Engineer: What is the target, and where does the antibody sit?

Analyst: It is a DUF488 domain-containing protein from Thermoactinomyces. The site combines a helical surface, bearing hydrophobic and acidic side chains, with an adjoining, largely nonpolar loop.

Engineer: The target sequence is: MYTSNFANVQKIIEAGLRPVAISIGLPKMYKGEHEFRLAPTWAMLKMPREEYDRLFLKKLASLDPVQLYQSLGEDAVLLCFEKHNDWCHRRLVAEWFESELGIVVPEFGFDRSETLPYCQCGTKKKDDDSDIQGSLF

The starting antibody Fv is: VH: QVQLQQSGPELVRPGVSVKISCKGSGHTFTLYNMHWVRQSHVKSLEWIGVIYPLDDYANYNQRFKGKATMTVDKSSSTAYLELARLTSEDSAIYYCSRTDLSSSAALAYWGQGTTLTVSS VL: DIMLTQSPLSLPVSLGDQASISCRSSQGLLNRFGNSKLEWYLQKPGQSPKLLIYKASNRASGVPDRFSGSGSGTDFILKISRVEAEDLGVYYCFQSLQTPYTFGGGTKLEIK

Predicted starting complex, target first:
């Protein structure tokens, strides 16, 4: 299982892997799978990061990671809009699967050493949620 | 059924290197993280590190950096632990251990251990 | 590094007794997903360690129900309700919250 963004869908398919969107919105041309249980809610997109993280962690706590991993499959690549190391819940979902299942969920096309922990992704000081809003497209 | 078969005991002199093997069977090798643990009479159980066969990334306990090198051969489903510049303090039993999805335990399955004796 | 301190170091018992083994962590072991990353292992003489308990309180497959784990935060307990001869050996706690992962010093369960 990997994470990536929608810019890599063709490369993912060429690698024999299966794109699965976990964003709340989709690009117009995206026709692949969507796992809504791993997406943020509409309300969360308007929240500051601290509140967003708290609610997303609560959402994950209500899910069964074993059942979800089995449903998605080992060939799944979980997609959002954000670039590698930008703030995105896909890194938090990856860390959740890694912690709960004892597996690895790397960013597609990157060495592990190039991937920041979720708590360090997109740490720019901002007074708005523009990074979250950008992920919807 | 998951099985981890380790290489046999090693008796060596100080200053050499050894390479211990751990062959996995009964599972998809690249899916699961592989840990290495040593057990000595003096310090009991110590975690050496974990290697991720999917991307070959290794995370070492700082105490073993420069001493231990973990590698994998995906084609043979085998993990390796290499120990360099051996001293009598490296005499121990070395275990490989694998995670398990259903238990979320780090060290769910264990190899039989490989006894290393470094004598002068 | 997270230190795990086990007590007692040696626990002499009679068969059929209840036994309790303590593990204290130098910091909390609860991860951000709500799980205590503490495991218990039994090593019988001449054998590899064997998983007993994961996530502080969950029994591994095939582990008898006389074994129970409890605790959260920094203080954890393994209980054996009725000790049997097959339970003798060295018990280790282990944390998998953060690297380097660490073991407790061990508790030897032995006959009086």

Numbering is sequential along each chain. H: marks the heavy chain, L: the light, and target residues have no prefix. How are replacements judged?

Analyst: Each step is compared with the template, the best design so far. All structures and binding outcomes here are predictions, with no measurements behind them.

Engineer: What does H:L31->I do in CDR-H1?

Analyst: It ranks better and becomes the template. Leucine lies against Y69, whereas isoleucine meets E74. Branching nearer the backbone may suit this spot, though the change of partner does not itself explain the gain.

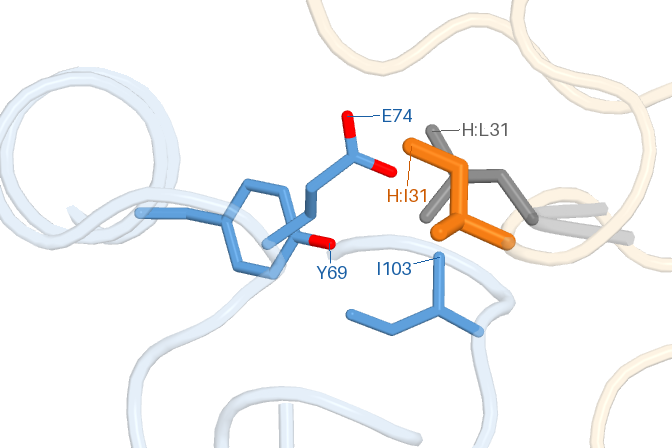
H:L31->I near Y69, E74 and I103, with the old side chain gray, the new one orange and target residues blue. The close-ups each come from a single predicted structure, whose polar contacts are dashed; the text follows the consensus of the predictions, so the two can differ.

Engineer: And the same exchange in CDR-H3, H:L101->I?

Analyst: Predicted binding is essentially unchanged, so the template keeps leucine. Both side chains touch the target's Y69 and L101. Isoleucine also reaches I103, but an extra contact need not bring a benefit.

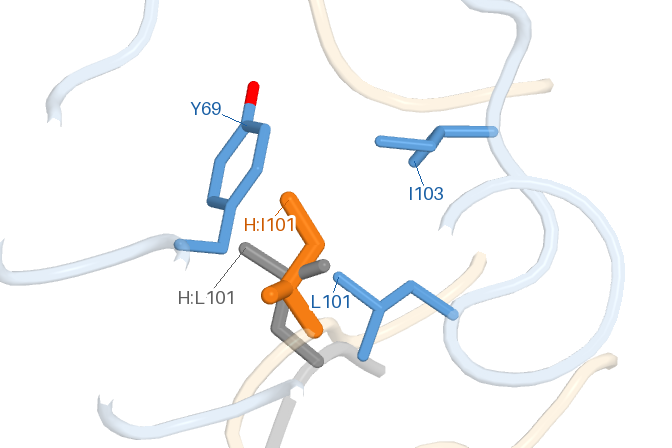
H:L101->I beside target residues Y69, L101 and I103.

Engineer: How does H:N33->A fare in CDR-H1?

Analyst: Predicted binding is stronger, and alanine is carried forward. Asparagine hydrogen-bonds to the G102 backbone and touches I103, while alanine only grazes G102. Meanwhile H:Y52 gains I103 and leaves R112. The smaller residue may let that tyrosine settle against the loop, outweighing the lost bond.

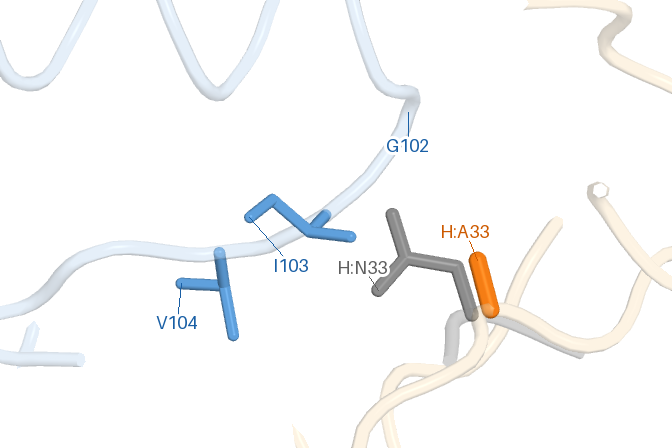
H:N33->A with G102, I103 and V104.

Engineer: What about H:D55->H/H:Y57->I in CDR-H2?

Analyst: The pair ranks far better and joins the template. Aspartate touches V104 and forms a salt bridge with R112. Histidine gives up that bridge, hydrogen-bonds to the M1 backbone and nestles against Y2, V104 and P106. Isoleucine keeps tyrosine's R112 contact and adds P106. Nearby, H:L54 trades V104 and P106 for E74, and H:T99 eases off G102. Broader packing plausibly repays the lost bridge, but neither replacement can be credited alone.

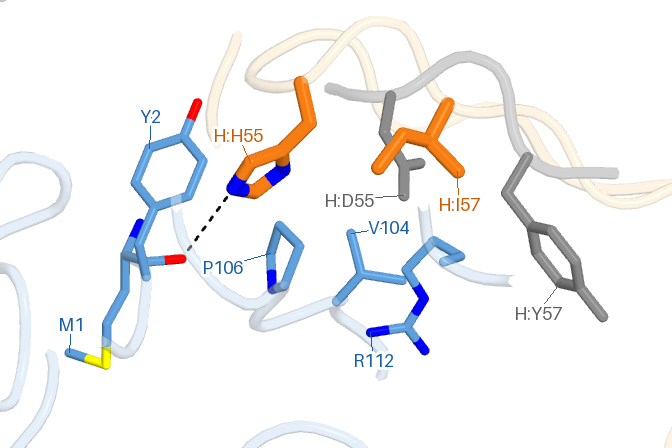
H:D55->H/H:Y57->I among M1, Y2, V104, P106 and R112.

Engineer: In CDR-L1, what follows from L:F33->H?

Analyst: Weaker predicted binding, so phenylalanine stays. Its ring rests among L57, L92, E95, W96 and S99, whereas histidine retains only W96. H:L101 also loses Y69. A smaller, more polar ring seems a poor match for this mostly hydrophobic patch.

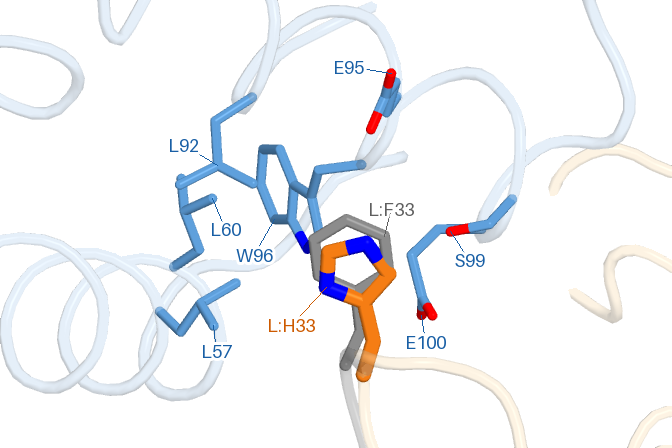
L:F33->H facing L57, L92, E95, W96 and S99.

Engineer: And L:F33->A?

Analyst: That ranks worse than the template too. Alanine loses the ring's contacts and merely brushes E100. L:N31 gains a hydrogen bond to E100 and L:R32 reaches L57, but L:K55 loses its salt bridge to E100. Both replacements suggest that this patch needs a large nonpolar side chain to cover it.

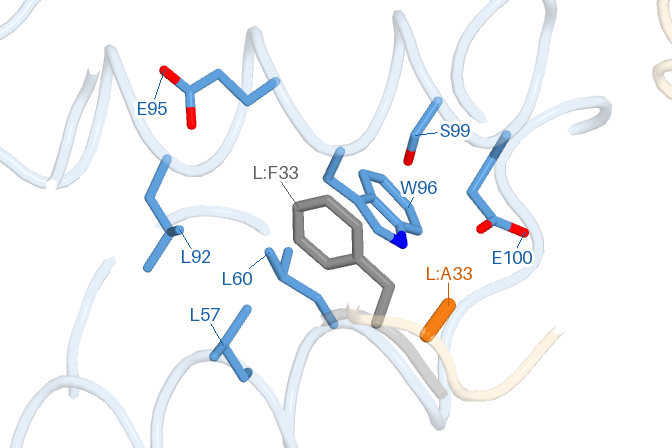
L:F33->A with L57, L92, W96 and E100.

Engineer: How does H:L101->K/H:S104->D/L:R32->Y, spanning CDR-H3 and CDR-L1, compare?

Analyst: It ranks worse and is dropped. Lysine preserves leucine's contacts with target Y69 and L101, and tyrosine adds L57 and Y118 to arginine's L92 contact. Aspartate, however, loses serine's hydrogen bond to the E100 backbone and puts a negative charge beside that glutamate. Repulsion is a likely cost, although this step does not isolate it.

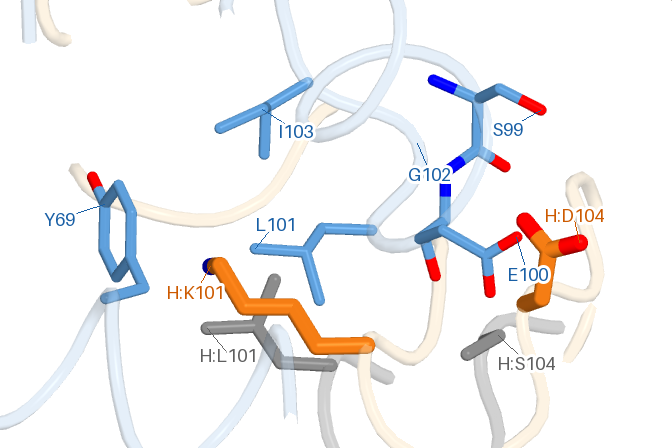
H:L101->K/H:S104->D near target residues Y69, E100 and L101.

Engineer: What happens with H:Y52->L in CDR-H2?

Analyst: Predicted binding is far weaker, and the template stands. Tyrosine lies across I103 and V104, while leucine touches V104 and F137 in a shifted pose. H:H55 loses M1 and Y2, and H:L54 loses E74, though L:N31 gains a hydrogen bond to E100 and L:F33 reaches L60. The aromatic ring may hold the surrounding CDR in position.

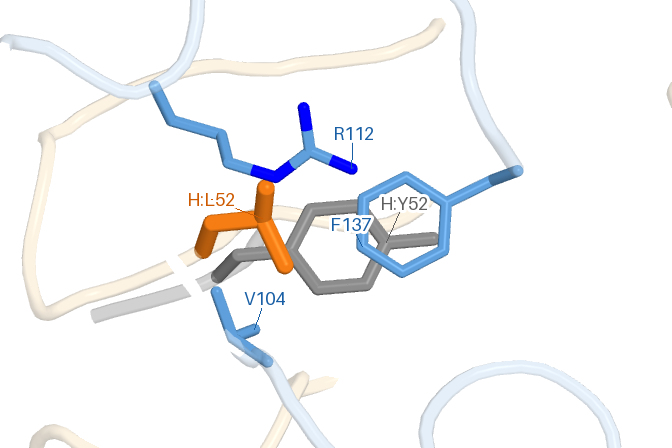
H:Y52->L near V104, R112 and F137, with the old binder laid onto the new pose.

Engineer: And H:I57->W/H:T99->V, in CDR-H2 and CDR-H3?

Analyst: This step ranks worse, so neither is kept. Tryptophan retains R112, exchanges P106 for V104 and hydrogen-bonds to D111. Valine, like threonine, only skims target L101 and G102. The backbone partner of H:H55 switches from M1 to V104, so the bulky ring may disturb its neighbor, though valine could also contribute.

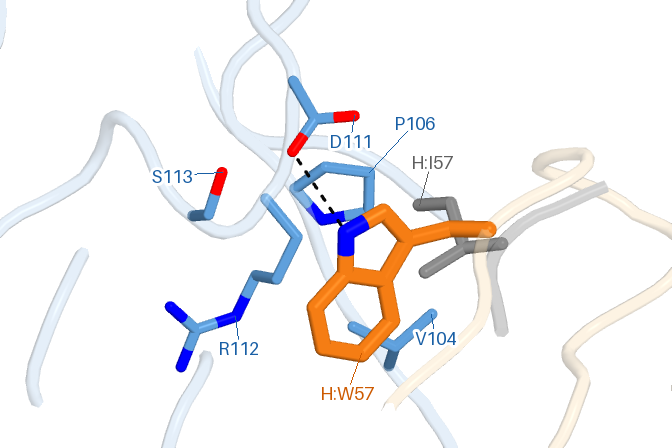
H:I57->W with V104, P106, D111 and R112.

Engineer: In those same loops, what comes of H:Y52->F/H:L101->P/H:S102->A?

Analyst: Predicted binding weakens, leaving the template as it is. Phenylalanine keeps I103 and V104, and alanine, like serine, scarcely meets V66. Proline holds target L101 but loses Y69, which H:I31 picks up. Proline's short reach or rigid backbone could be responsible, but the two removed hydroxyls cannot be ruled out.

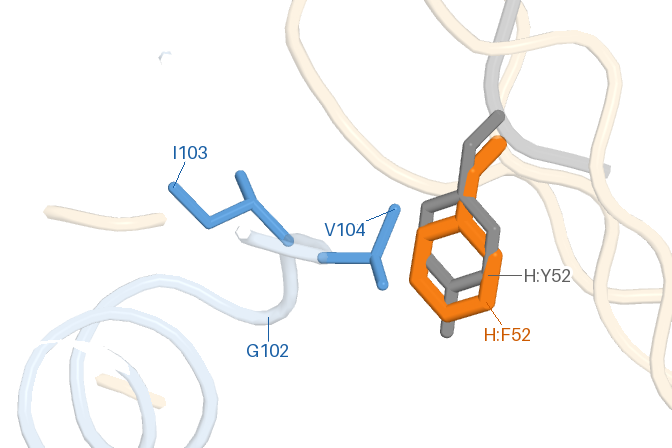
H:Y52->F beside G102, I103 and V104.

Engineer: What about H:A105->T/L:R32->K/L:N35->K, in CDR-H3 and CDR-L1?

Analyst: It ranks better, and all three enter the template. Threonine reaches G102, where alanine has no lasting contact. L:K32 exchanges arginine's L92 contact for a salt bridge with E95, and L:K35 turns asparagine's hydrogen bond with E100 into a salt bridge. H:S104 adds a hydrogen bond to the S99 backbone, while H:L54 leaves E74. Charge pairing with the acidic helix and closer packing may both help.

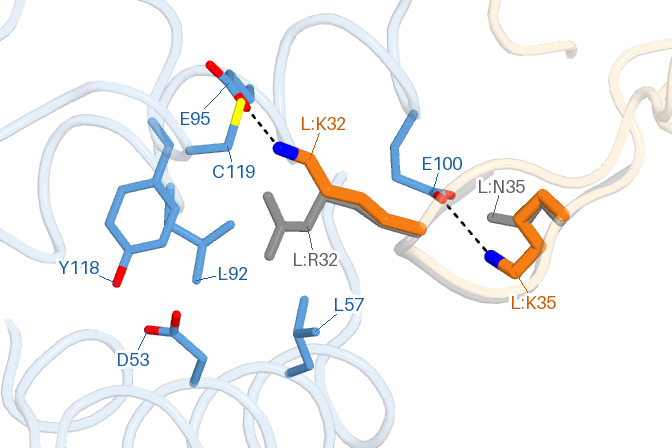
L:R32->K/L:N35->K near L92, E95 and E100.

Engineer: How does H:A33->S/H:H55->L/L:K32->H turn out?

Analyst: It ranks far worse and is discarded. Serine, like alanine, hardly touches G102. Leucine keeps V104 and P106 and adds R112, but loses Y2 and the M1 hydrogen bond, which its side chain cannot make. L:H32 touches L57 instead of pairing with E95, and H:Y52 loses I103. The missing polar interactions probably matter, though their shares are unclear.

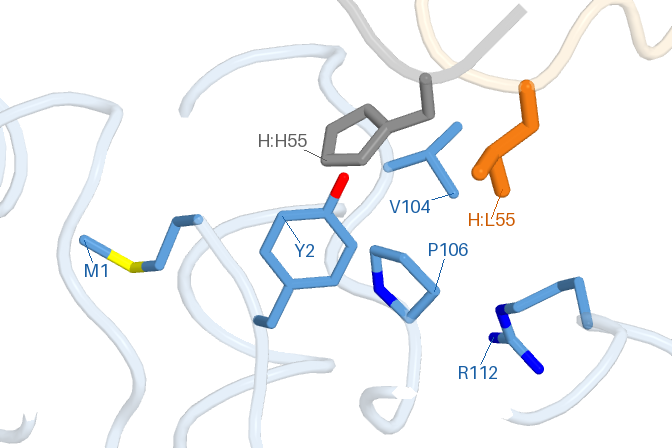
H:H55->L among M1, Y2, V104, P106 and R112.

Engineer: And H:H55->D/H:T105->A/L:K32->R, which restores those starting residues?

Analyst: Predicted binding is much weaker, so the template holds. Aspartate bridges to R112 but loses histidine's contacts, and H:L54 takes up V104 and P106. Alanine releases G102, and H:S104 loses its S99 bond. Arginine preserves the E95 salt bridge, which points tentatively to the heavy-chain replacements as the cost.

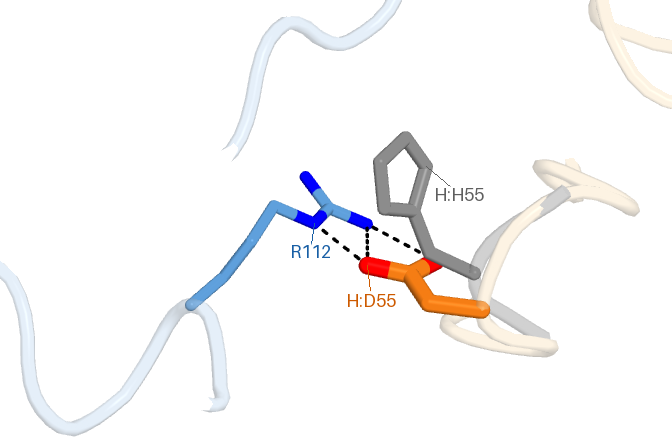
H:H55->D beside R112, with the old binder laid onto the new pose.

Engineer: What does H:S104->L/H:T105->I do in CDR-H3?

Analyst: The pair ranks worse and is not adopted. Leucine presses against target S99, E100 and L101 but cannot make serine's hydrogen bonds to the backbone. Isoleucine keeps threonine's G102 contact, and H:L101 loses Y69. Added nonpolar bulk apparently fails to make up for those losses.

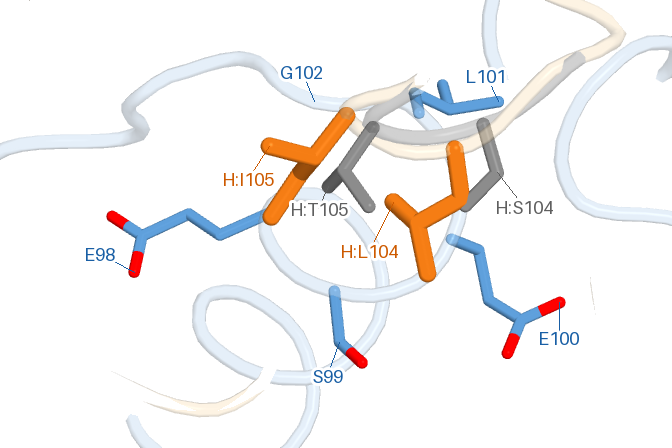
H:S104->L/H:T105->I with target residues S99, E100, L101 and G102.

Engineer: Which design is best overall?

Analyst: The one carrying H:L31->I/H:N33->A/H:D55->H/H:Y57->I/H:A105->T/L:R32->K/L:N35->K. It ranks far better than the start, and its interface is confidently predicted.

Its sequence is: VH: QVQLQQSGPELVRPGVSVKISCKGSGHTFTIYAMHWVRQSHVKSLEWIGVIYPLHDIANYNQRFKGKATMTVDKSSSTAYLELARLTSEDSAIYYCSRTDLSSSTALAYWGQGTTLTVSS VL: DIMLTQSPLSLPVSLGDQASISCRSSQGLLNKFGKSKLEWYLQKPGQSPKLLIYKASNRASGVPDRFSGSGSGTDFILKISRVEAEDLGVYYCFQSLQTPYTFGGGTKLEIK

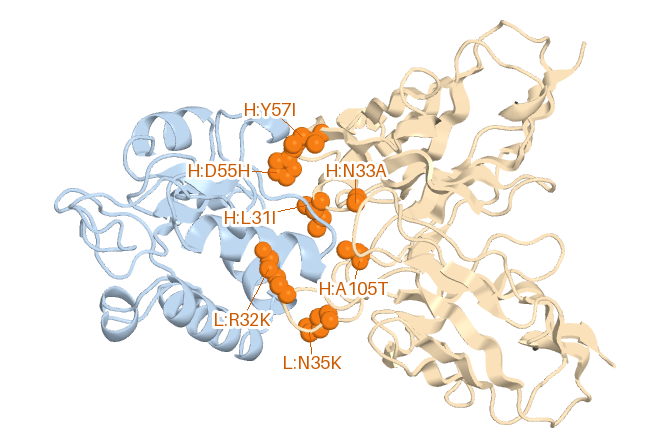
The final complex, with the target pale blue, the binder pale orange and side chains that differ from the start as orange spheres.

Engineer: So what does this target want from a binder?

Analyst: The predictions favor two aromatic anchors, L:F33 on the hydrophobic patch around W96 and H:Y52 across I103 and V104. Single replacements support both, along with isoleucine at H:31 and a small alanine at H:33.

Combined steps suggest the rest. The favored design has histidine at H:55 to pack and hydrogen-bond near M1, isoleucine at H:57 against P106, and an aliphatic side chain at H:101 reaching Y69. Serine at H:104 bonds to the backbone, threonine at H:105 meets G102, and lysines at L:32, L:35 and L:55 pair with E95 and E100.

The predictions disfavor shrinking either anchor. Less directly, they argue against aspartate or leucine at H:55, tryptophan at H:57, proline at H:101, and an acidic or bulky nonpolar residue at H:104.